# Side-chain replacements in a nanobody modelled against a Lachnospiraceae protein

The target was an N-terminal domain-containing protein from Lachnospiraceae, possibly represented here by a single domain.

Target sequence: MTNEQIIFNNRIDLMEKGILKGTGHTITVENEDGEKIQLEEPEQIHTYAGWKGLNRQVKRGEKSIATFMIWKHTTKKPKDKDEEPQESMFQTKAFWFTEAQTEAIAQ

Starting nanobody, numbered sequentially rather than by an antibody scheme: EVQLVESGGGLVQPGGSLTLSCAASGFTISGYVMAWYRQAPGKKRELVAFILKRHRTHYMDSVKGRFTISRDNAKNSVYLQMNSLRAEDTAVYYCAAGRNIFSFRSWGQGTLVTVSS

Predicted starting complex, target first:
Amino acid sequence: MTNEQIIFNNRIDLMEKGILKGTGHTITVENEDGEKIQLEEPEQIHTYAGWKGLNRQVKRGEKSIATFMIWKHTTKKPKDKDEEPQESMFQTKAFWFTEAQTEAIAQ
Amino acid sequence: EVQLVESGGGLVQPGGSLTLSCAASGFTISGYVMAWYRQAPGKKRELVAFILKRHRTHYMDSVKGRFTISRDNAKNSVYLQMNSLRAEDTAVYYCAAGRNIFSFRSWGQGTLVTVSS
Repeated sequence: MTNEQIIFNNRIDLMEKGILKGTGHTITVENEDGEKIQLEEPEQIHTYAGWKGLNRQVKRGEKSIATFMIWKHTTKKPKDKDEEPQESMFQTKAFWFTEAQTEAIAQ
Repeated sequence: EVQLVESGGGLVQPGGSLTLSCAASGFTISGYVMAWYRQAPGKKRELVAFILKRHRTHYMDSVKGRFTISRDNAKNSVYLQMNSLRAEDTAVYYCAAGRNIFSFRSWGQGTLVTVSS
């Protein structure tokens, strides 16, 4: 599964558990067989860094509403300056927050 | 051994009703997304409905309001209530199980539903 699919599947699961709300909007997703499925979009979630990239920061004292593994890509510094950087993929635990747990970053 | 066995198919007139059942063995359905698919002659197999682990349901537009999917985790079974049947509902109906909505990996052999005058 891609990170997008992992995150979406967890959003569906969290909505089923009552932790995330539905947005009232319908989105289309595609399964592995190429079928288009229309379903209510769950609330968006992002990591702390993800919200910061959207010009929002998690409020002080907020706790993540979910924790799950996603894939991360890293580039290792080469031992020799003439060597190509090495790339690797690994799973890491990430902590997720809703928009309601954030505030706009003041300028 | 993991098995899904569908039953309840048959011949029914347009506007009629039919209940399909799917009995699972070799695993417990409580940890799975369960689905019904159908395949009409000469057509690709298509999703009909799925039901999530905590009973939230989803239906394709063509069956919404007429079909109801349900699960009974205690009986390890899934059902499809089909009402207001139409000729285009004629197909082999398959029960399927998956850990998520993107991929279903366990399948039954199917039960035939024929809607004809």

All structures, and the effect of each replacement on binding, were inferred from computational predictions rather than measured.

## Step 1. R54G

The first replacement, R54G, removed a side chain from the binder's CDR2 loop. The arginine had rested against target E16 and K17, with a backbone hydrogen bond to E16. In our computational screen, R54G was predicted to strengthen binding greatly, and it was carried forward.

Glycine kept the backbone bond while its neighbours adjusted. Binder R56 gained a salt bridge with target E16, binder K53 traded a backbone bond to E16 for packing against target D13, and binder F50 took over from H58 in touching target L39. Binder S103 lost its hydrogen bond to target E32. A small, flexible residue may have let the loop settle more favourably against the target helix.

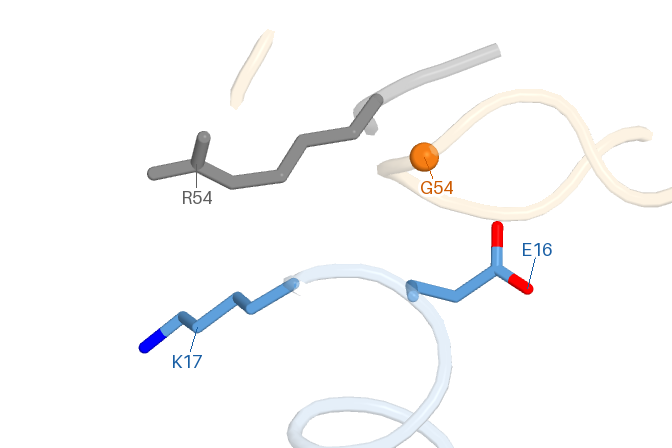
R54G beside target E16 and K17, with the old side chain in gray, the new residue in orange and target residues in blue. In every panel, a dashed line is a polar contact in that particular model; the description keeps to bonds found in a majority of the models.

## Step 2. R56G

R56G removed another CDR2 arginine, which had lain against target M15 and E16, made backbone hydrogen bonds with both and paired with the charge of E16. Modelled in complex with the target, the variant was seemingly a much weaker binder than the best design so far, and it was discarded.

Only the backbone bond to target E16 survived at this position, and binder K53 stopped packing against target D13. Unlike R54, this arginine apparently contributed a good deal through its side chain.

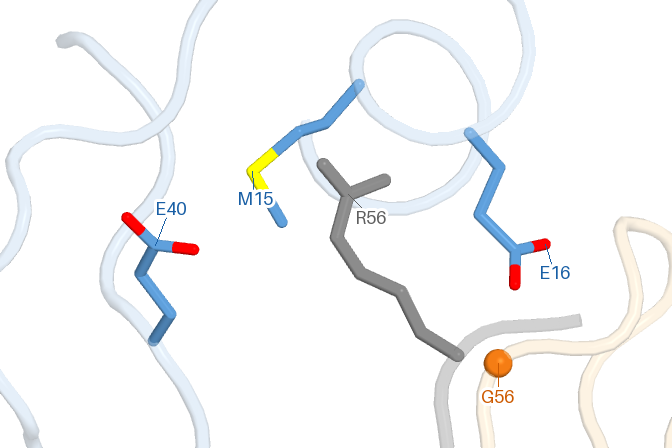
R56G with target M15, E16 and E40.

## Step 3. F102I

In the binder's CDR3, F102I exchanged an aromatic ring for a branched aliphatic group. The phenylalanine had contacted target M1, Q5 and V29, and its backbone was hydrogen-bonded to that of target E32. With F102I, the nanobody was predicted to bind far less readily, so phenylalanine stayed.

The variant could not be placed reliably on the target, leaving no new contacts to interpret. Isoleucine may have lacked the reach and flat surface that this site favoured.

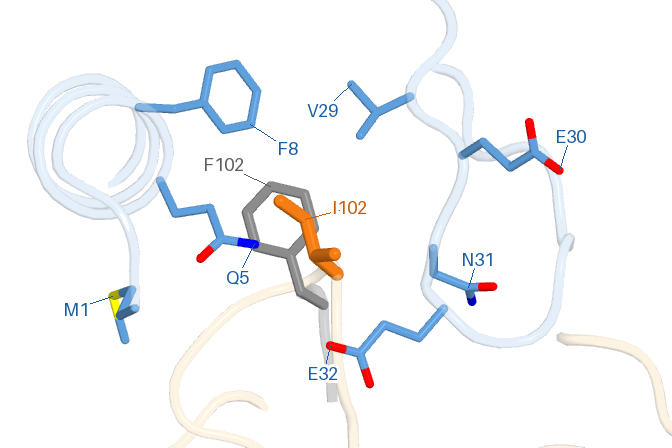
F102I among target residues including M1, Q5, F8, V29 and E32.

## Step 4. K53N

K53N put a shorter, neutral amide in place of the CDR2 lysine that leaned on target D13 and formed a salt bridge with it. Our screen predicted that this would weaken binding substantially, and it was not kept.

The asparagine merely grazed target E16. Losing both the reach and the positive charge suited to the acidic D13 was the likely cost.

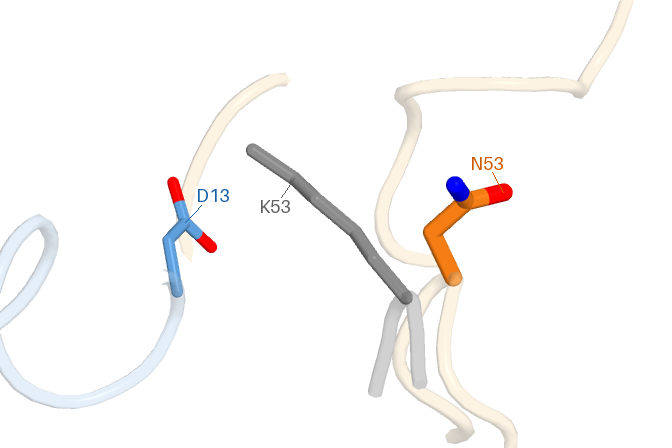
K53N beside target D13.

## Step 5. I101L

I101L moved the branch point of a hydrophobic CDR3 side chain. The isoleucine had made only glancing contact with target F8, N9, V29, N31, I37 and L39. The modelled variant appeared to be a stronger binder, and I101L joined R54G in the best design so far.

Leucine packed against I12 in the target helix. Because the two isomers have similar size and hydrophobicity, the gain probably came from shape, with branching farther from the backbone allowing a closer fit.

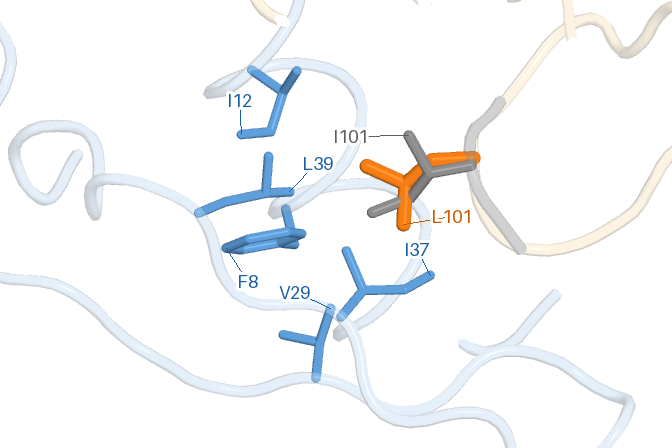
I101L with target F8, I12, V29, I37 and L39.

## Step 6. R56N

R56N introduced a short polar side chain into CDR2. The arginine had packing contacts and backbone hydrogen bonds with target M15 and E16, and in this model its salt bridges reached both E16 and E40. Carrying R56N, the nanobody was expected to bind much less readily, and the replacement was dropped.

Asparagine still touched target E16 and hydrogen-bonded to it, but the salt bridges and the hold on M15 were gone. A neutral hydrogen bond seemed a poor substitute at this acidic patch.

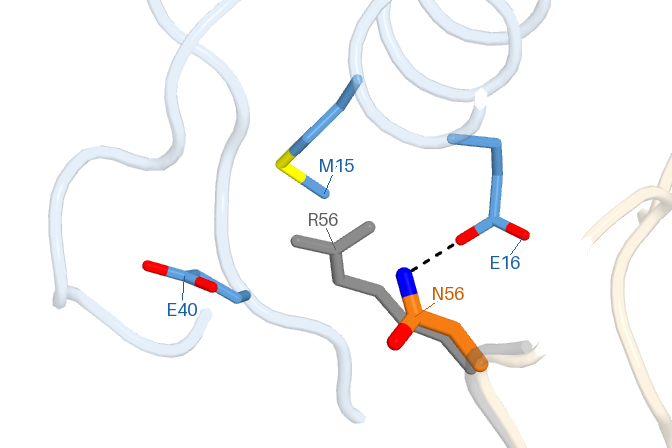
R56N with target M15, E16 and E40.

## Step 7. K53N with L101 present

K53N was made again, now in the binder containing L101, where the lysine still lay against target D13 in a salt bridge. In the screen, the replacement was predicted to weaken binding sharply, and lysine was retained.

This time no dependable arrangement of the complex emerged. The improved CDR3 packing apparently could not compensate for losing the lysine.

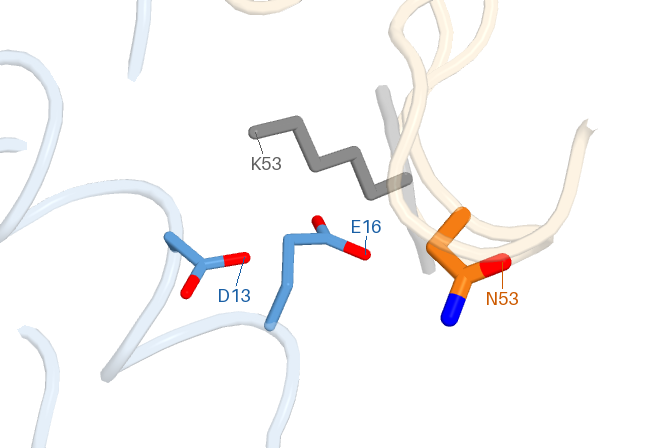
K53N near target D13 and E16.

## Step 8. K53Y

K53Y replaced the same binder lysine, the charged partner of target D13, with a large neutral aromatic residue. Modelled with the target, this variant seemed a far weaker binder and was set aside.

Tyrosine preserved the packing against target D13 but could not form the salt bridge. A new bridge between binder R45 and target D33 did not rescue the design. Together with the asparagine results, this suggested that position 53 depended on charge as well as contact.

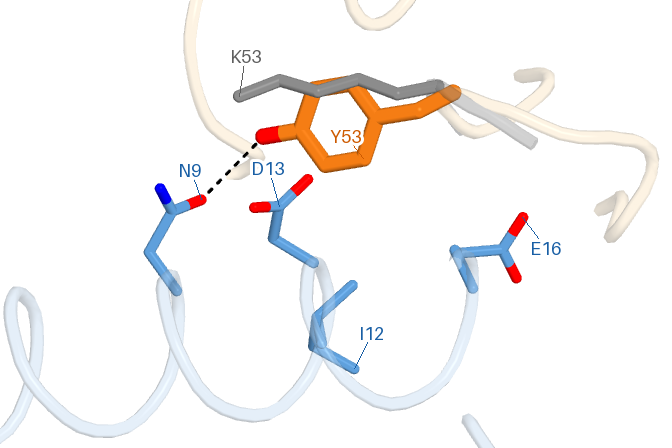
K53Y with target N9, I12, D13 and E16.

## Step 9. F50N

F50N made a hydrophobic CDR2 position smaller and polar. The phenylalanine had covered I37 and L39 on a target strand. With this replacement, the nanobody was predicted to bind much less readily, so F50 remained.

Asparagine touched target I37 and hydrogen-bonded to the backbone of Q38, but no longer reached L39. Elsewhere, binder Y37 and R45 gained contacts with target E35, as did binder H58 with target Q38. Binder L47 lost its backbone bond to target E35, and binder L52 and K53 lost their packing on target I12 and D13, respectively. The ring probably both buried hydrophobic surface and helped seat the loop.

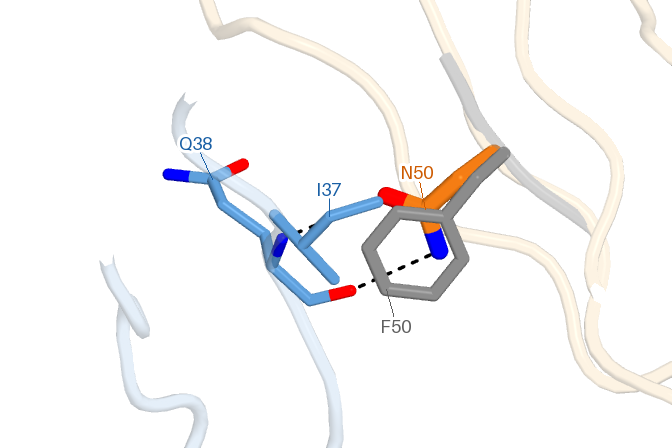
F50N beside target I37 and Q38, with the old binder laid onto the new pose.

## Step 10. F102Y

F102Y added a hydroxyl to the CDR3 ring, which at this stage touched target Q5 and F8 while its backbone bonded to that of target E32. Our screen predicted that F102Y would strengthen binding, and it was carried forward with R54G and I101L.

Tyrosine kept the backbone bond and lay against target Q5 and N9. Binder L101 gained packing with target F8 and a backbone hydrogen bond to N9, while binder N100 lost its contact with N9. The benefit may have come from keeping the ring while presenting a more polar edge to the target's amides, or from the adjustment of L101.

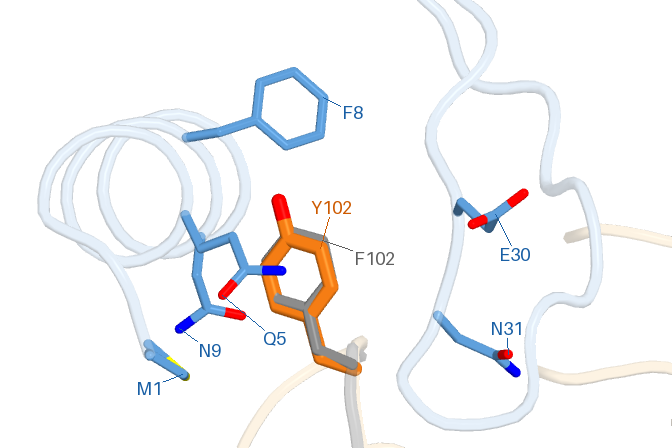
F102Y with target M1, Q5, F8, N9, E30 and N31.

## Step 11. H58G

H58G removed a CDR2 side chain that had rested on target I37 and hydrogen-bonded to the backbone of target Q38. In the modelled complex, the variant was seemingly a weaker binder, and it was not adopted.

Glycine made no consistent contact with the target. Binder F50 also lost target L39, and binder L101 lost its contacts with target F8 and N9. Histidine probably helped secure the binder along the strand, although removing it cost less than replacing F50.

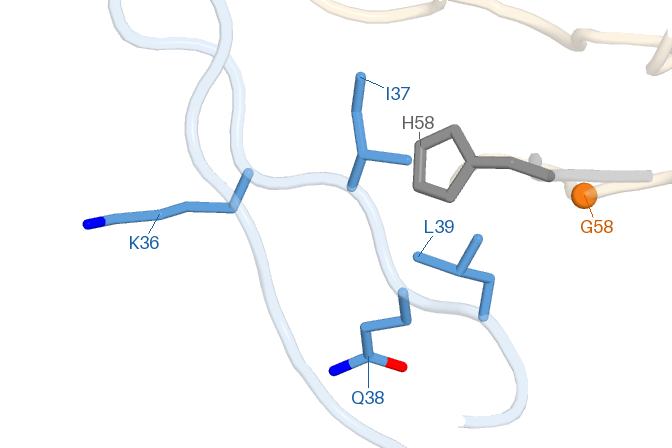
H58G alongside target K36, I37, Q38 and L39.

## Step 12. Y102L

Y102L substituted an aliphatic side chain for the binder tyrosine that contacted target Q5 and N9 and shared a backbone bond with target E32. The nanobody was now expected to bind far less readily, and tyrosine was kept.

As with isoleucine here, the prediction gave no trustworthy placement on the target. The pattern suggested that position 102 called for an aromatic ring and that hydrophobicity alone was insufficient.

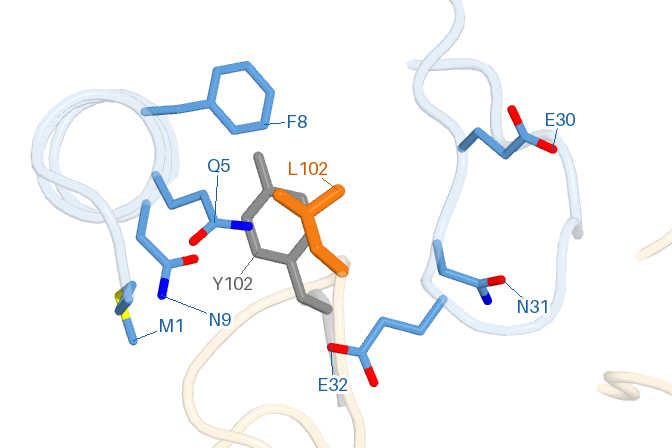
Y102L among target residues including Q5, F8, N9 and E32.

## Step 13. G54H

G54H returned a side chain to the binder position where glycine made only a backbone hydrogen bond to target E16. In our computational screen, G54H was predicted to weaken binding greatly, so glycine stayed.

Histidine kept that bond and lay against target E16 and K17, much as the original arginine had. Although binder Y37 gained a hydrogen bond to target D33, binder L52 and K53 lost their packing on target I12 and D13, and binder R56 lost its bond to the target M15 backbone. Bulk at position 54 seemed to add local contact at the expense of more useful interactions nearby.

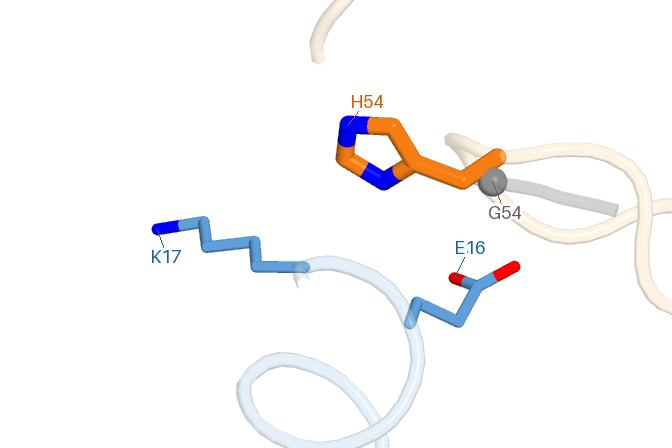
G54H beside target E16 and K17.

## Step 14. R56Y

R56Y placed an aromatic ring where the binder's arginine packed and hydrogen-bonded with target M15 and E16 and formed a salt bridge with E16. The variant, modelled on the target, appeared to bind much more weakly and was rejected.

Tyrosine retained the packing and backbone bond with target E16, and binder K53 gained a backbone bond to the same residue. The salt bridge and the contacts with target M15 disappeared, suggesting that size could not stand in for arginine's chemistry.

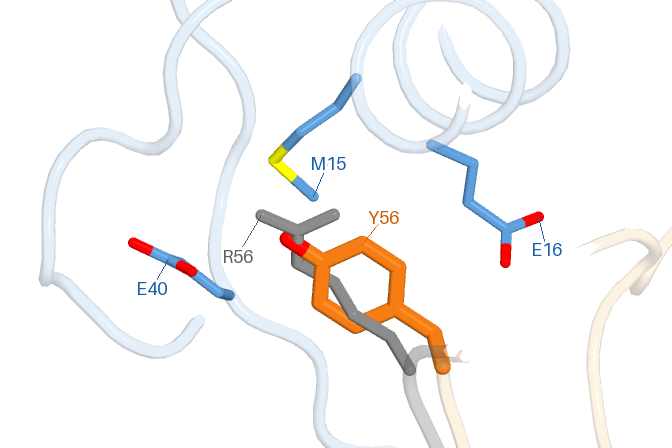
R56Y with target M15, E16 and E40.

## Step 15. R56K

R56K kept the positive charge of the binder residue engaging target M15 and E16, but exchanged its guanidinium group for an amine. With lysine, the nanobody was predicted to bind far less readily, and arginine was retained.

Lysine preserved the backbone bond to target E16, but formed its salt bridge with target E40 and lost the other contacts with M15 and E16. Charge alone therefore seemed inadequate. Arginine's broad, planar group can donate hydrogen bonds in several directions, which may have let it engage a backbone carbonyl and a carboxylate together.

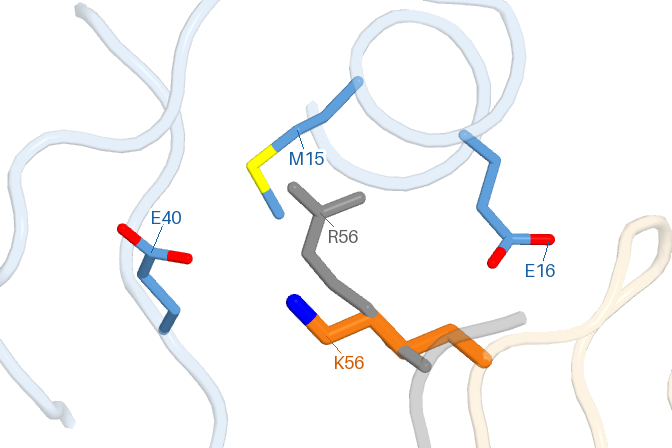
R56K with target M15, E16 and E40.

## Step 16. R56G with L101 and Y102 present

R56G was repeated in the binder carrying both CDR3 replacements, again removing the side chain that held target M15 and E16. The screen predicted a large loss of binding strength, and the best design so far was unchanged.

Unlike in step 2, the complex could not be modelled with confidence. The gains in CDR3 had apparently not made this arginine dispensable.

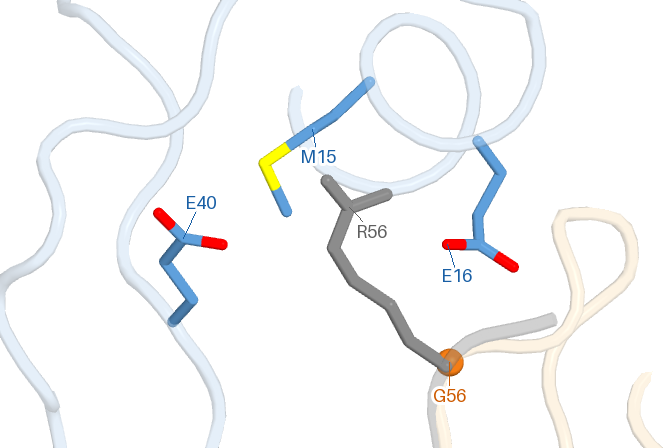
R56G with target M15, E16 and E40, the variant laid onto the earlier design's pose.

## Step 17. S103A

S103A removed the hydroxyl from a CDR3 serine that sat against target E32. Modelled in complex with the target, the variant was seemingly about as good a binder as before, and serine was left in place.

Alanine made the same contact. The hydroxyl probably contributed little, consistent with the loss of its hydrogen bond in step 1.

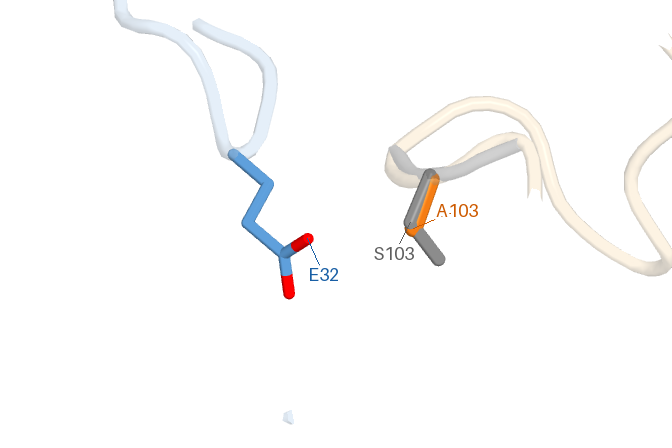
S103A beside target E32.

## The resulting design and the target's preferences

The best design overall combined R54G, I101L and F102Y. It was predicted to bind far more strongly than the starting nanobody, and its interface was modelled with confidence.

Final sequence: EVQLVESGGGLVQPGGSLTLSCAASGFTISGYVMAWYRQAPGKKRELVAFILKGHRTHYMDSVKGRFTISRDNAKNSVYLQMNSLRAEDTAVYYCAAGRNLYSFRSWGQGTLVTVSS

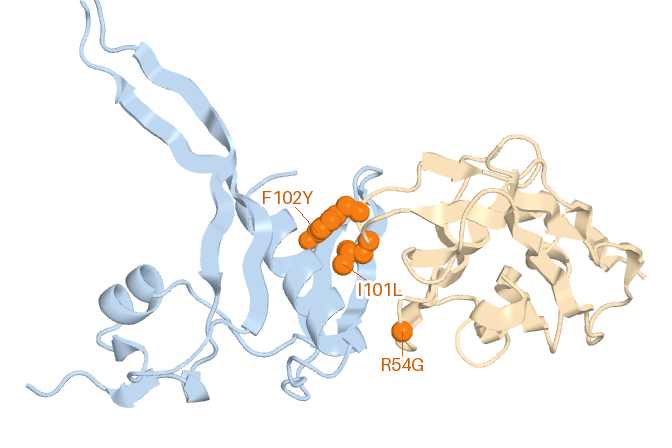
The whole final complex, with the target in pale blue, the binder in pale orange and the side chains that differ from the start as orange spheres.

The predictions favoured a binder that combined positive charge at the acidic part of the target helix with close packing on the neighbouring strand. In CDR2, this meant lysine at 53 facing target D13, and specifically arginine at 56 facing target M15 and E16, with glycine at 54 between them. Along the strand, the preference was for a hydrophobic ring at binder position 50 over target I37 and L39, and for histidine at 58 bonding to the target Q38 backbone.

In CDR3, the predictions favoured leucine at 101 against target F8 and I12, and an aromatic residue at 102, preferably tyrosine, against target Q5 and N9. Binder position 103 accepted serine or alanine. Binder L47 contacted target E35 and I37, and binder R105 paired with target E32, but neither was varied, so their importance remained untested.

The changes to avoid, according to the models, were bulk at binder position 54, loss of charge at 53, substitutes for arginine at 56 (even lysine), removal of the rings at 50 and 58, and aliphatic side chains at 102.